The binder covered a largely helical surface on a HEPN AbiU2-like domain-containing protein from Roseobacteraceae. Nonpolar side chains lined much of this surface, with histidines, a loop and charged residues around them. The binder was a three-helix miniprotein of 64 residues.

Target sequence: MTRKQTPGAISGVSLRWHLEIIRENLAHCWVAARLYARLEAVAKQSKYRVAVSHVISDALRAHLVMTMSRIWDHGSNNKDCLSFPNLKQRSDLNLTQDQQALLDRLRTDKTITTMNAIRDSFVAHSLAKLKSEAETPIPGSDLQDFINSCYCLLSDIYESEFDQSLGWGDFGEDLQKWEKLIANLEVD

Starting design: MTEDERFLVSAFVYAVISNKLEQGESKESAIEELEEGKKTFKEDGLDKMAELLQKYIEELRKAN

Predicted starting complex, target first:
Amino acid sequence: MTRKQTPGAISGVSLRWHLEIIRENLAHCWVAARLYARLEAVAKQSKYRVAVSHVISDALRAHLVMTMSRIWDHGSNNKDCLSFPNLKQRSDLNLTQDQQALLDRLRTDKTITTMNAIRDSFVAHSLAKLKSEAETPIPGSDLQDFINSCYCLLSDIYESEFDQSLGWGDFGEDLQKWEKLIANLEVD
Amino acid sequence: MTEDERFLVSAFVYAVISNKLEQGESKESAIEELEEGKKTFKEDGLDKMAELLQKYIEELRKAN
Repeated sequence: MTRKQTPGAISGVSLRWHLEIIRENLAHCWVAARLYARLEAVAKQSKYRVAVSHVISDALRAHLVMTMSRIWDHGSNNKDCLSFPNLKQRSDLNLTQDQQALLDRLRTDKTITTMNAIRDSFVAHSLAKLKSEAETPIPGSDLQDFINSCYCLLSDIYESEFDQSLGWGDFGEDLQKWEKLIANLEVD
Repeated sequence: MTEDERFLVSAFVYAVISNKLEQGESKESAIEELEEGKKTFKEDGLDKMAELLQKYIEELRKAN
């Protein structure tokens, strides 16, 4: 009797589910990045700058940082996190040389290391979310390029393993749905 | 109400709801944060944005 190894040793979660969770989190990051970029342009108008940019910007920034940090969380930080680095621990996944190289490059990219430093600032202070690191800029074009590279890696792995398209649509559709809902509530 | 004001409200609602779902919290928890943001909008004189946010909060309470 051959030993029964738990495929996808991460909480007994299938590889397909692991990849689909990463996709879902990436979609959230993409929408948040688009909103953040537009918010920054609007917030430069003086009438909105003080109160609205602090409330809305803080919410979007926190969402983006926490979600992206979860996507790139290490096993040493969270034993069962469904993240890119934890894909390397799966016995049921054999990354190609190109996939491994891209994963390693992305893991050390300045964009994600900056976000991890911001997240660590939140955790180190428990209640503190205002620190110089918490206000570190995240350049919008670098963020979008980073997210696109993450998607390319994810899609390549998914298609290699399942011979199927990952099957997600335009990342901006959820934003448009929210904007239409708000517009429909305001008739004047 | 300007398109920018609509965008600002919708971005806030999106960010709050998405963040709460990420944390596994309830819709009611998200509504509480939206209510706090509405208070801030009113304190800063952004009455039209607060009114729109209130309409969205009411729709969220109806939805299940």

Every structure and binding outcome here came from computation, not experiment.

Binder helix 1 lay across target L35, L39, V42, I56, A59 and H63. Helix 2 met target V52 and V55, and helix 3 met the stretch from W178 to L185. Substitutions always refer to the binder, and the starting design served as the first lead.

## Trial 1: N19Q

Binder N19, in helix 1, rested against target H63. Scoring placed N19Q below the current lead in predicted binding. The variant could not be positioned reliably, so its contacts were unknown. Glutamine keeps the amide but extends it by a carbon, which may have fitted poorly beside the histidine.

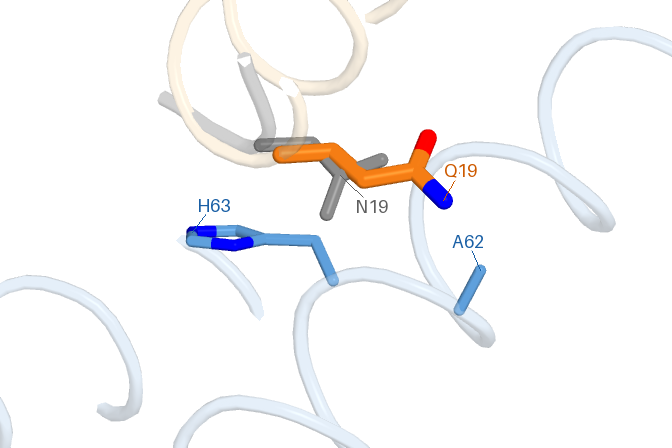
N19Q near target A62 and H63, with the old side chain in gray, the new one in orange and target residues in blue. Dashes in these pictures mark polar contacts in a single prediction; the discussion ignores those that don't recur across predictions.

## Trial 2: F41A

Binder F41, in helix 2, touched target V52. The modelled interaction of F41A lost strength against the current lead, and its placement was uncertain. Removing the ring probably left a gap in the nonpolar contact and may also have loosened the binder's own helices.

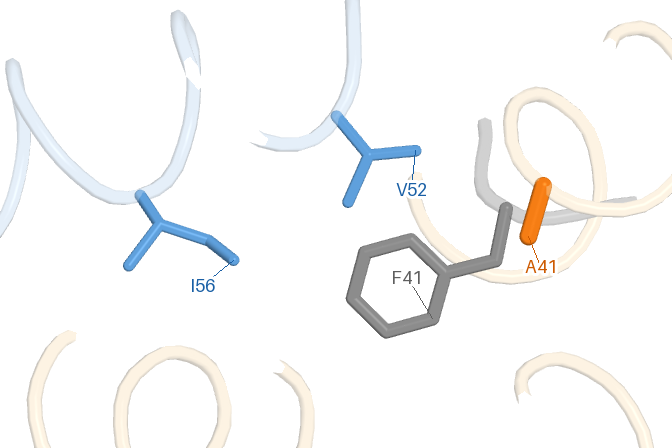
F41A beside target V52 and I56.

## Trial 3: E5D

Binder E5, early in helix 1, lay against target Y48 and hydrogen-bonded to it. The E5D variant's affinity was estimated to be higher than the current lead's, and it became the new lead.

Aspartate kept those interactions and added a backbone hydrogen bond with Y48 and a salt bridge to target K47. The shorter side chain plausibly held its charge at a better distance from this loop. Farther away, binder Y14 gained hydrogen bonds to target H28 and H63, and binder E22 to target T67.

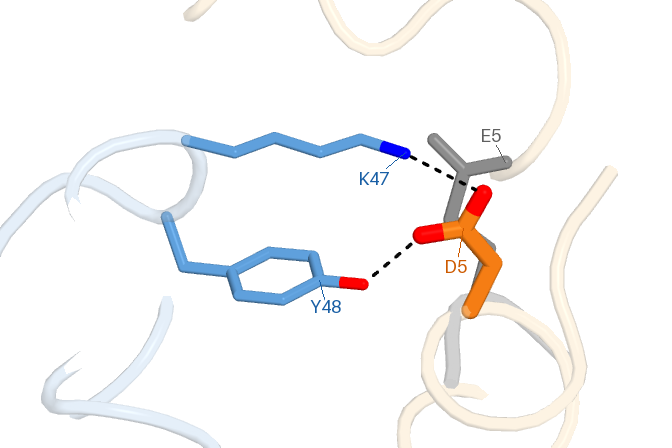
E5D with target K47 and Y48.

## Trial 4: D5L/N19Q

Binder D5 engaged target K47 and Y48, while binder N19 touched target H63. D5L/N19Q was predicted to bind far less strongly than the current lead. No dependable binding arrangement emerged. Leucine cannot form a salt bridge, which may have compounded the penalty seen earlier for N19Q, but D5L was never tested alone.

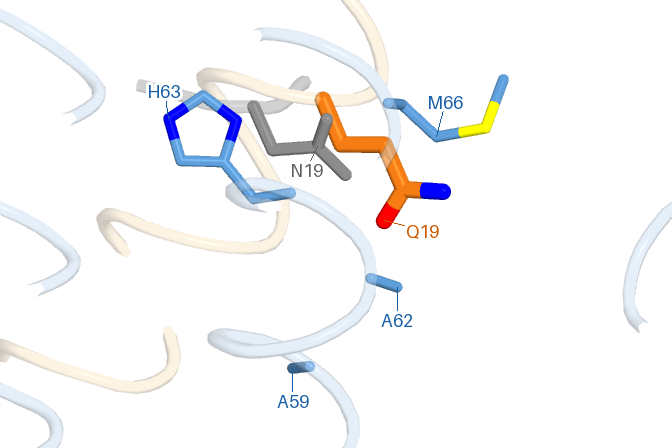
N19Q among target A59, A62, H63 and M66.

## Trial 5: F7M/L8N

In helix 1, binder F7 sat against target L35, R38, L39 and V42, and binder L8 against target V42, Y48 and I56. After F7M/L8N, predicted affinity was much lower, and the complex was poorly defined. Losing a broad ring and putting an amide into a greasy patch could each have been costly.

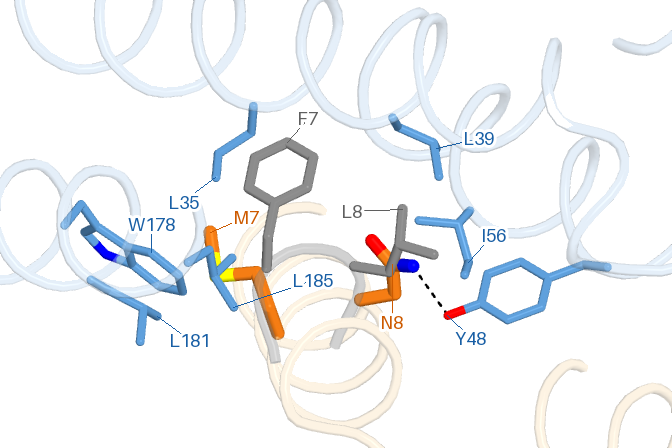
F7M/L8N with target L35, L39, Y48, I56, W178, L181 and L185.

## Trial 6: D44W

Binder D44, in helix 2, lay against target R49 and V52. I'd call D44W a heavy loser for predicted binding. The variant found no convincing position on the target. Tryptophan may have been too bulky here, and it removed a negative charge near the arginine.

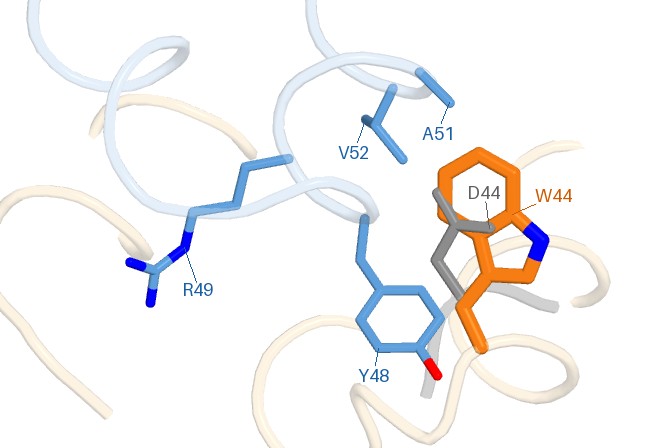
D44W near target Y48, R49, A51 and V52.

## Trial 7: A15S/N19Y

Binder A15, in helix 1, nestled against target A59 and L60, a turn away from where binder N19 met target H63. Scoring put the predicted binding of A15S/N19Y below that of the current lead.

Serine kept alanine's partners, and tyrosine reached target A62 as well as H63. However, binder Y14 lost its hydrogen bond to target H28, and binder L52 and Y56 lost contact with target I182 and W178, respectively. Either the hydroxyl in a nonpolar spot or the larger ring may have shifted the binder.

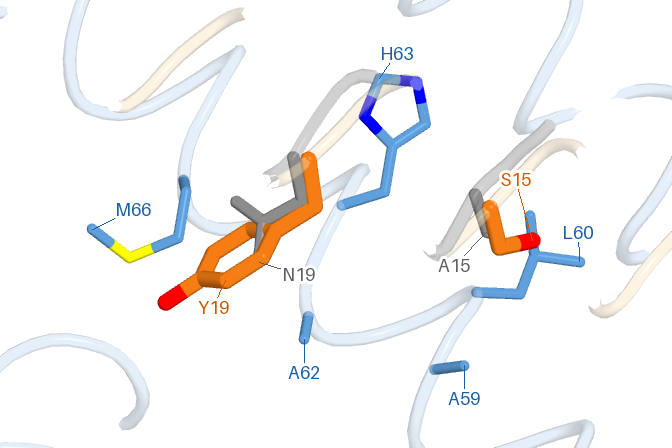
A15S/N19Y with target A59, L60, A62, H63 and M66.

## Trial 8: D4E/F7K

Binder D4, in helix 1, touched target V42 and Y48 and hydrogen-bonded to Q45. Binder F7 covered the patch around target L35 and L39. The computed interaction of D4E/F7K weakened sharply against the current lead, leaving no trustworthy contacts to inspect. Lysine was the likelier cause, since it brought positive charge to a nonpolar patch beside target R38, though neither substitution was isolated.

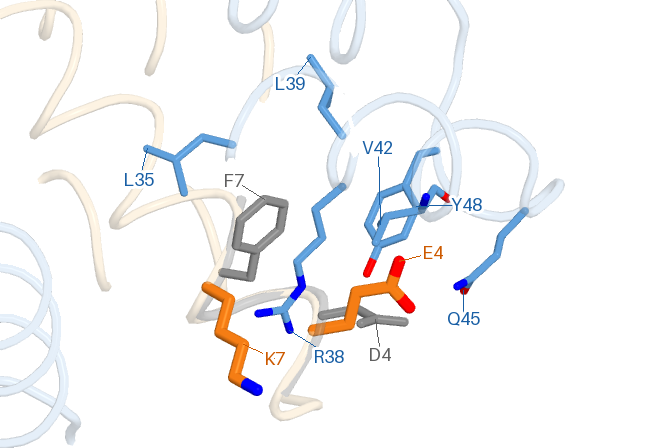
D4E/F7K laid onto the earlier design's pose, with target L35, R38, L39, V42, Q45 and Y48.

## Trial 9: F12M/Y14R

In helix 1, binder F12 covered target V55, I56 and A59. Binder Y14 lay against target V31, L35, H63 and W178 and hydrogen-bonded to H28 and H63. The affinity of F12M/Y14R was estimated to be far below the current lead's, with its binding position unresolved. Flexible chains had replaced both rings, and arginine probably suited the largely nonpolar tyrosine site poorly.

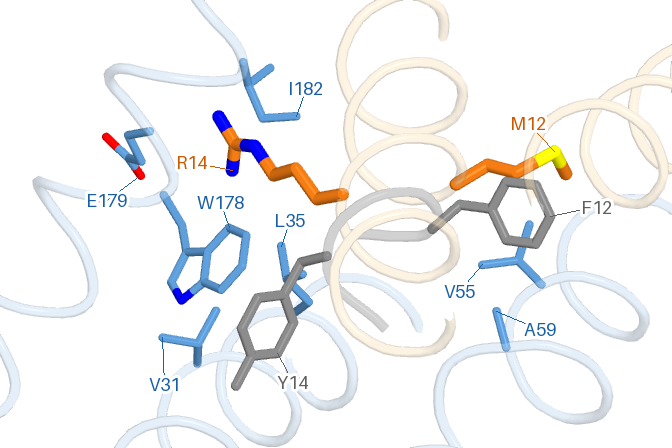
F12M/Y14R with target V31, L35, V55, A59, W178, E179 and I182.

## Trial 10: D44E/Y56F

Binder D44 touched target R49 and V52, and binder Y56, in helix 3, lay against target W178, L181, I182 and L185. D44E/Y56F was predicted to bind much more strongly than the current lead and replaced it.

Phenylalanine kept the same partners, while glutamate touched target V50. Binder Q23 gained a hydrogen bond to target R70, but binder E3, S10 and E22 lost interactions with target R38, I182 and T67, respectively. Shedding a hydroxyl may have suited the hydrophobic patch, and the longer acid may have fitted better. The contacts did not explain so large a gain or say which substitution supplied it.

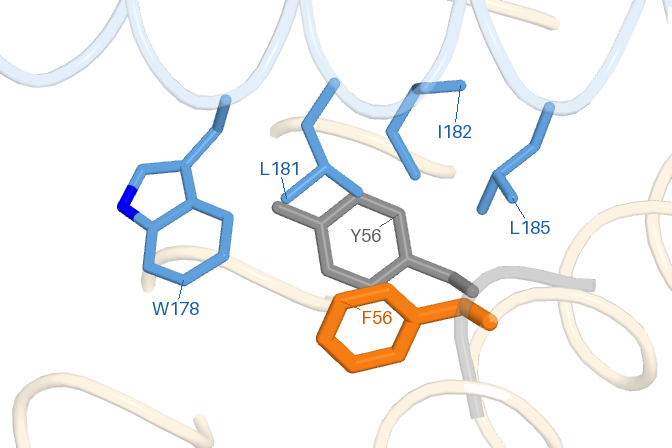
Y56F against target W178, L181, I182 and L185.

## Trial 11: A15N/L52M

Binder A15 sat against target A59 and L60, and binder L52, in helix 3, against target I182, L185 and E186. After A15N/L52M, modelled affinity fell steeply.

Methionine retained leucine's partners, but asparagine only grazed target I56, A59 and L60. Binder F12, Y14 and Q23 also lost contacts with target A59, H63 and R70, respectively. This suggested that the larger, polar residue at 15 had unseated helix 1, although a role for L52M remained possible.

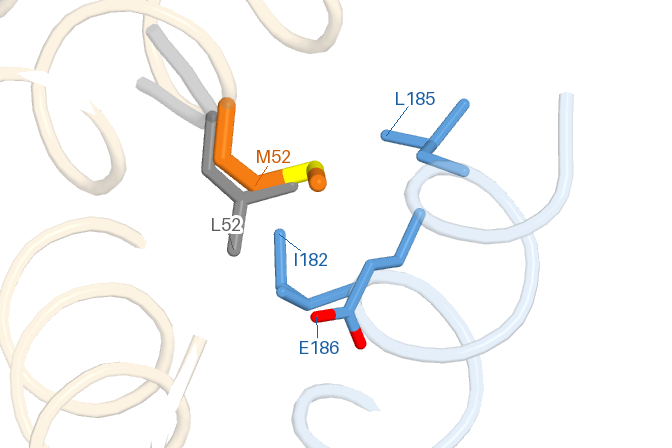
L52M beside target I182, L185 and E186.

## Trial 12: I17V

Binder I17, in helix 1, touched target W178. I'd call I17V roughly neutral for predicted binding, and the current lead stayed. Valine still reached the tryptophan, so the extra carbon apparently mattered little. Target R70 exchanged its hydrogen bond with binder Q23 for a salt bridge with binder E22.

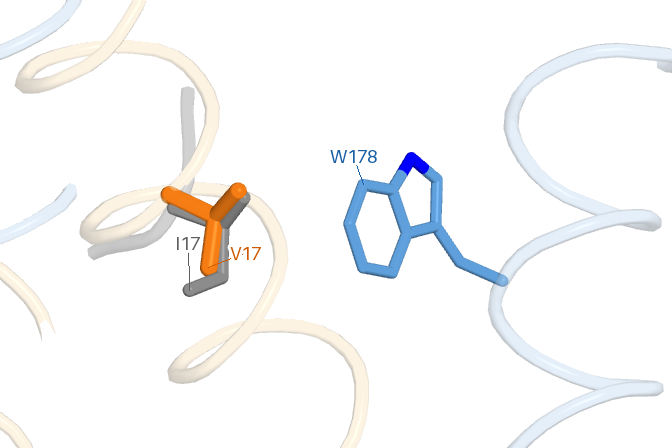
I17V beside target W178.

## Trial 13: M1F/D4E/Q23H

Binder M1, at the chain's start, touched target E186, and binder D4 engaged target V42, Q45 and Y48. Binder Q23, late in helix 1, hydrogen-bonded to target R70. Scoring placed M1F/D4E/Q23H about level with the current lead in predicted binding, and it was not kept.

Phenylalanine still met E186, glutamate retained only Y48, and histidine touched target M66. Binder D5 and F7 lost some packing, perhaps offset by new contacts from binder E22 to target R70 and binder L46 to target K47. That D4E was tolerated here pointed further toward F7K as the problem in trial 8.

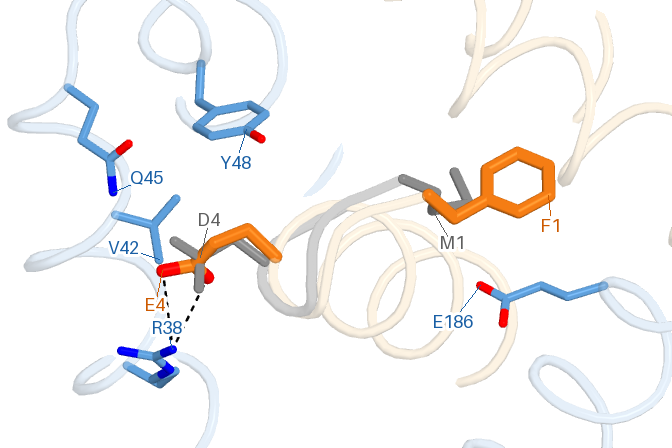
M1F/D4E with target R38, V42, Q45, Y48 and E186.

## Trial 14: Q23H

This trial changed only binder Q23, the hydrogen-bond partner of target R70. The modelled interaction of Q23H kept about the strength of the current lead, which remained in place. Histidine lay against target M66 and R70, and that packing seemingly made up for the lost bond.

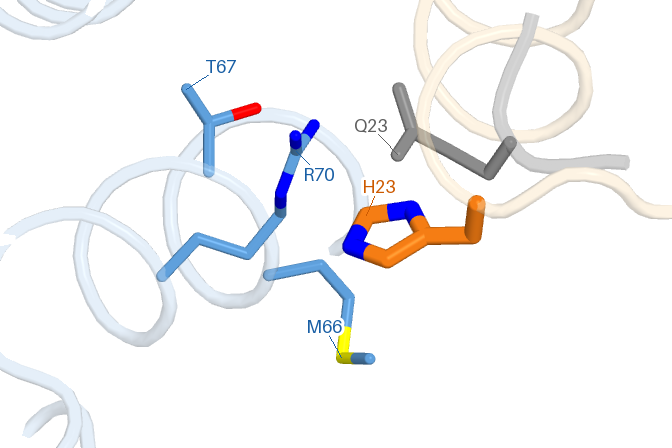
Q23H near target M66, T67 and R70.

## Trial 15: E22S/E33Q/T40V

Binder E22, in helix 1, had no steady partner in the current lead. In helix 2, binder E33 brushed target A59 and binder T40 touched target V55. The affinity of E22S/E33Q/T40V was estimated to be higher, making it the new lead.

Serine hydrogen-bonded to target R70, glutamine still only skimmed A59, and valine met target A51 and V52. Binder Q23 traded its R70 bond for contact with target M66, binder L46 reached target K47, and binder D5 lost its packing against target Y48. Swapping threonine's hydroxyl for a methyl plausibly suited the nonpolar neighbours, but no substitution could be credited alone.

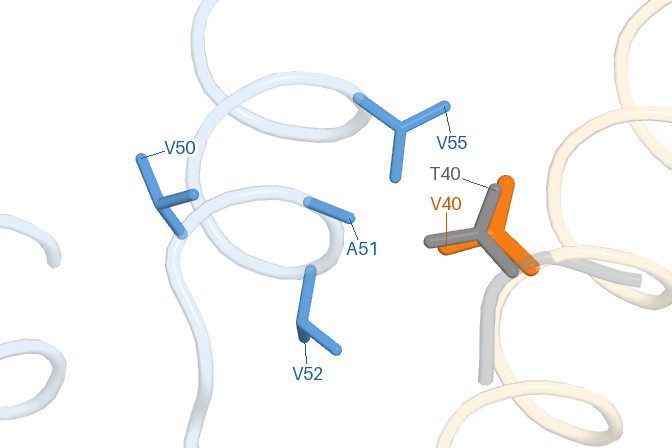
T40V with target V50, A51, V52 and V55.

## Trial 16: A15L/E44K/K55E

Binder A15 touched target A59 and L60, binder E44 met target R49, A51 and V52, and binder K55, in helix 3, touched target L185. A15L/E44K/K55E was predicted to bind far less strongly than the current lead, and its placement was unreliable. Leucine may have overfilled the alanine site, while the charge reversals could have repelled target R49 and E186.

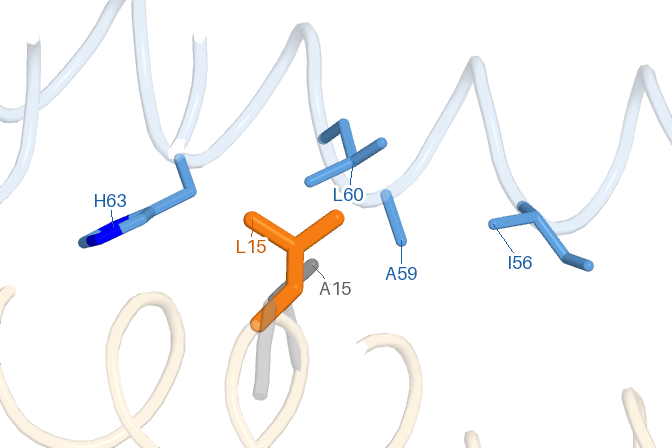
A15L laid onto the earlier design's pose, with target I56, A59, L60 and H63.

## The final design and the target's preferences

The best design came from trial 15 and carried E5D/E22S/E33Q/T40V/D44E/Y56F. Its predicted binding was far better than the starting design's, and its interface was modelled with confidence.

Final design: MTEDDRFLVSAFVYAVISNKLSQGESKESAIEQLEEGKKVFKEEGLDKMAELLQKFIEELRKAN

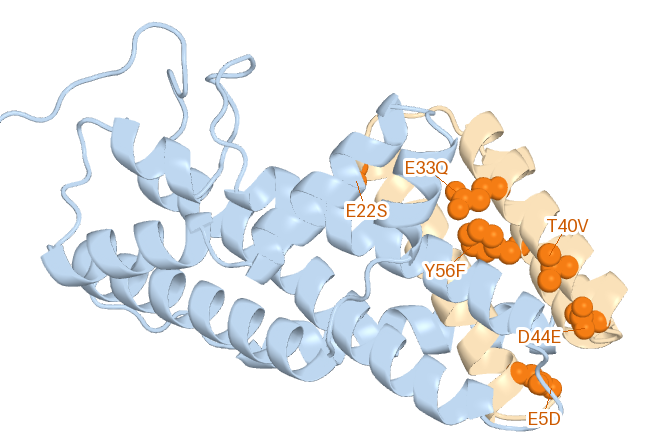
The final complex, with the target in pale blue, the binder in pale orange and side chains that differ from the start as orange spheres.

The predictions favored a hydrophobic centre, with binder F7 and L8 around target V42, F12 and F41 around target I56, and L52 and F56 around target I182 and L185. Binder Y14 combined a ring for packing with a hydroxyl suited to target H28 and H63. Alanine was preferred at binder 15, where every larger residue appeared in a variant predicted to be weaker, though always alongside other substitutions. Asparagine likewise fared best at 19.

At the edges, the predictions favored aspartate at binder 5 for target K47 and Y48, and an acid at 44 near target R49. Serine at 22 and valine at 40 were favored as part of a group, while 17 accepted valine and 23 accepted histidine. The predictions argued against stripping the aromatic rings, putting charged or polar groups into the nonpolar centre, and adding bulk at 15 or 19 or a large ring at 44.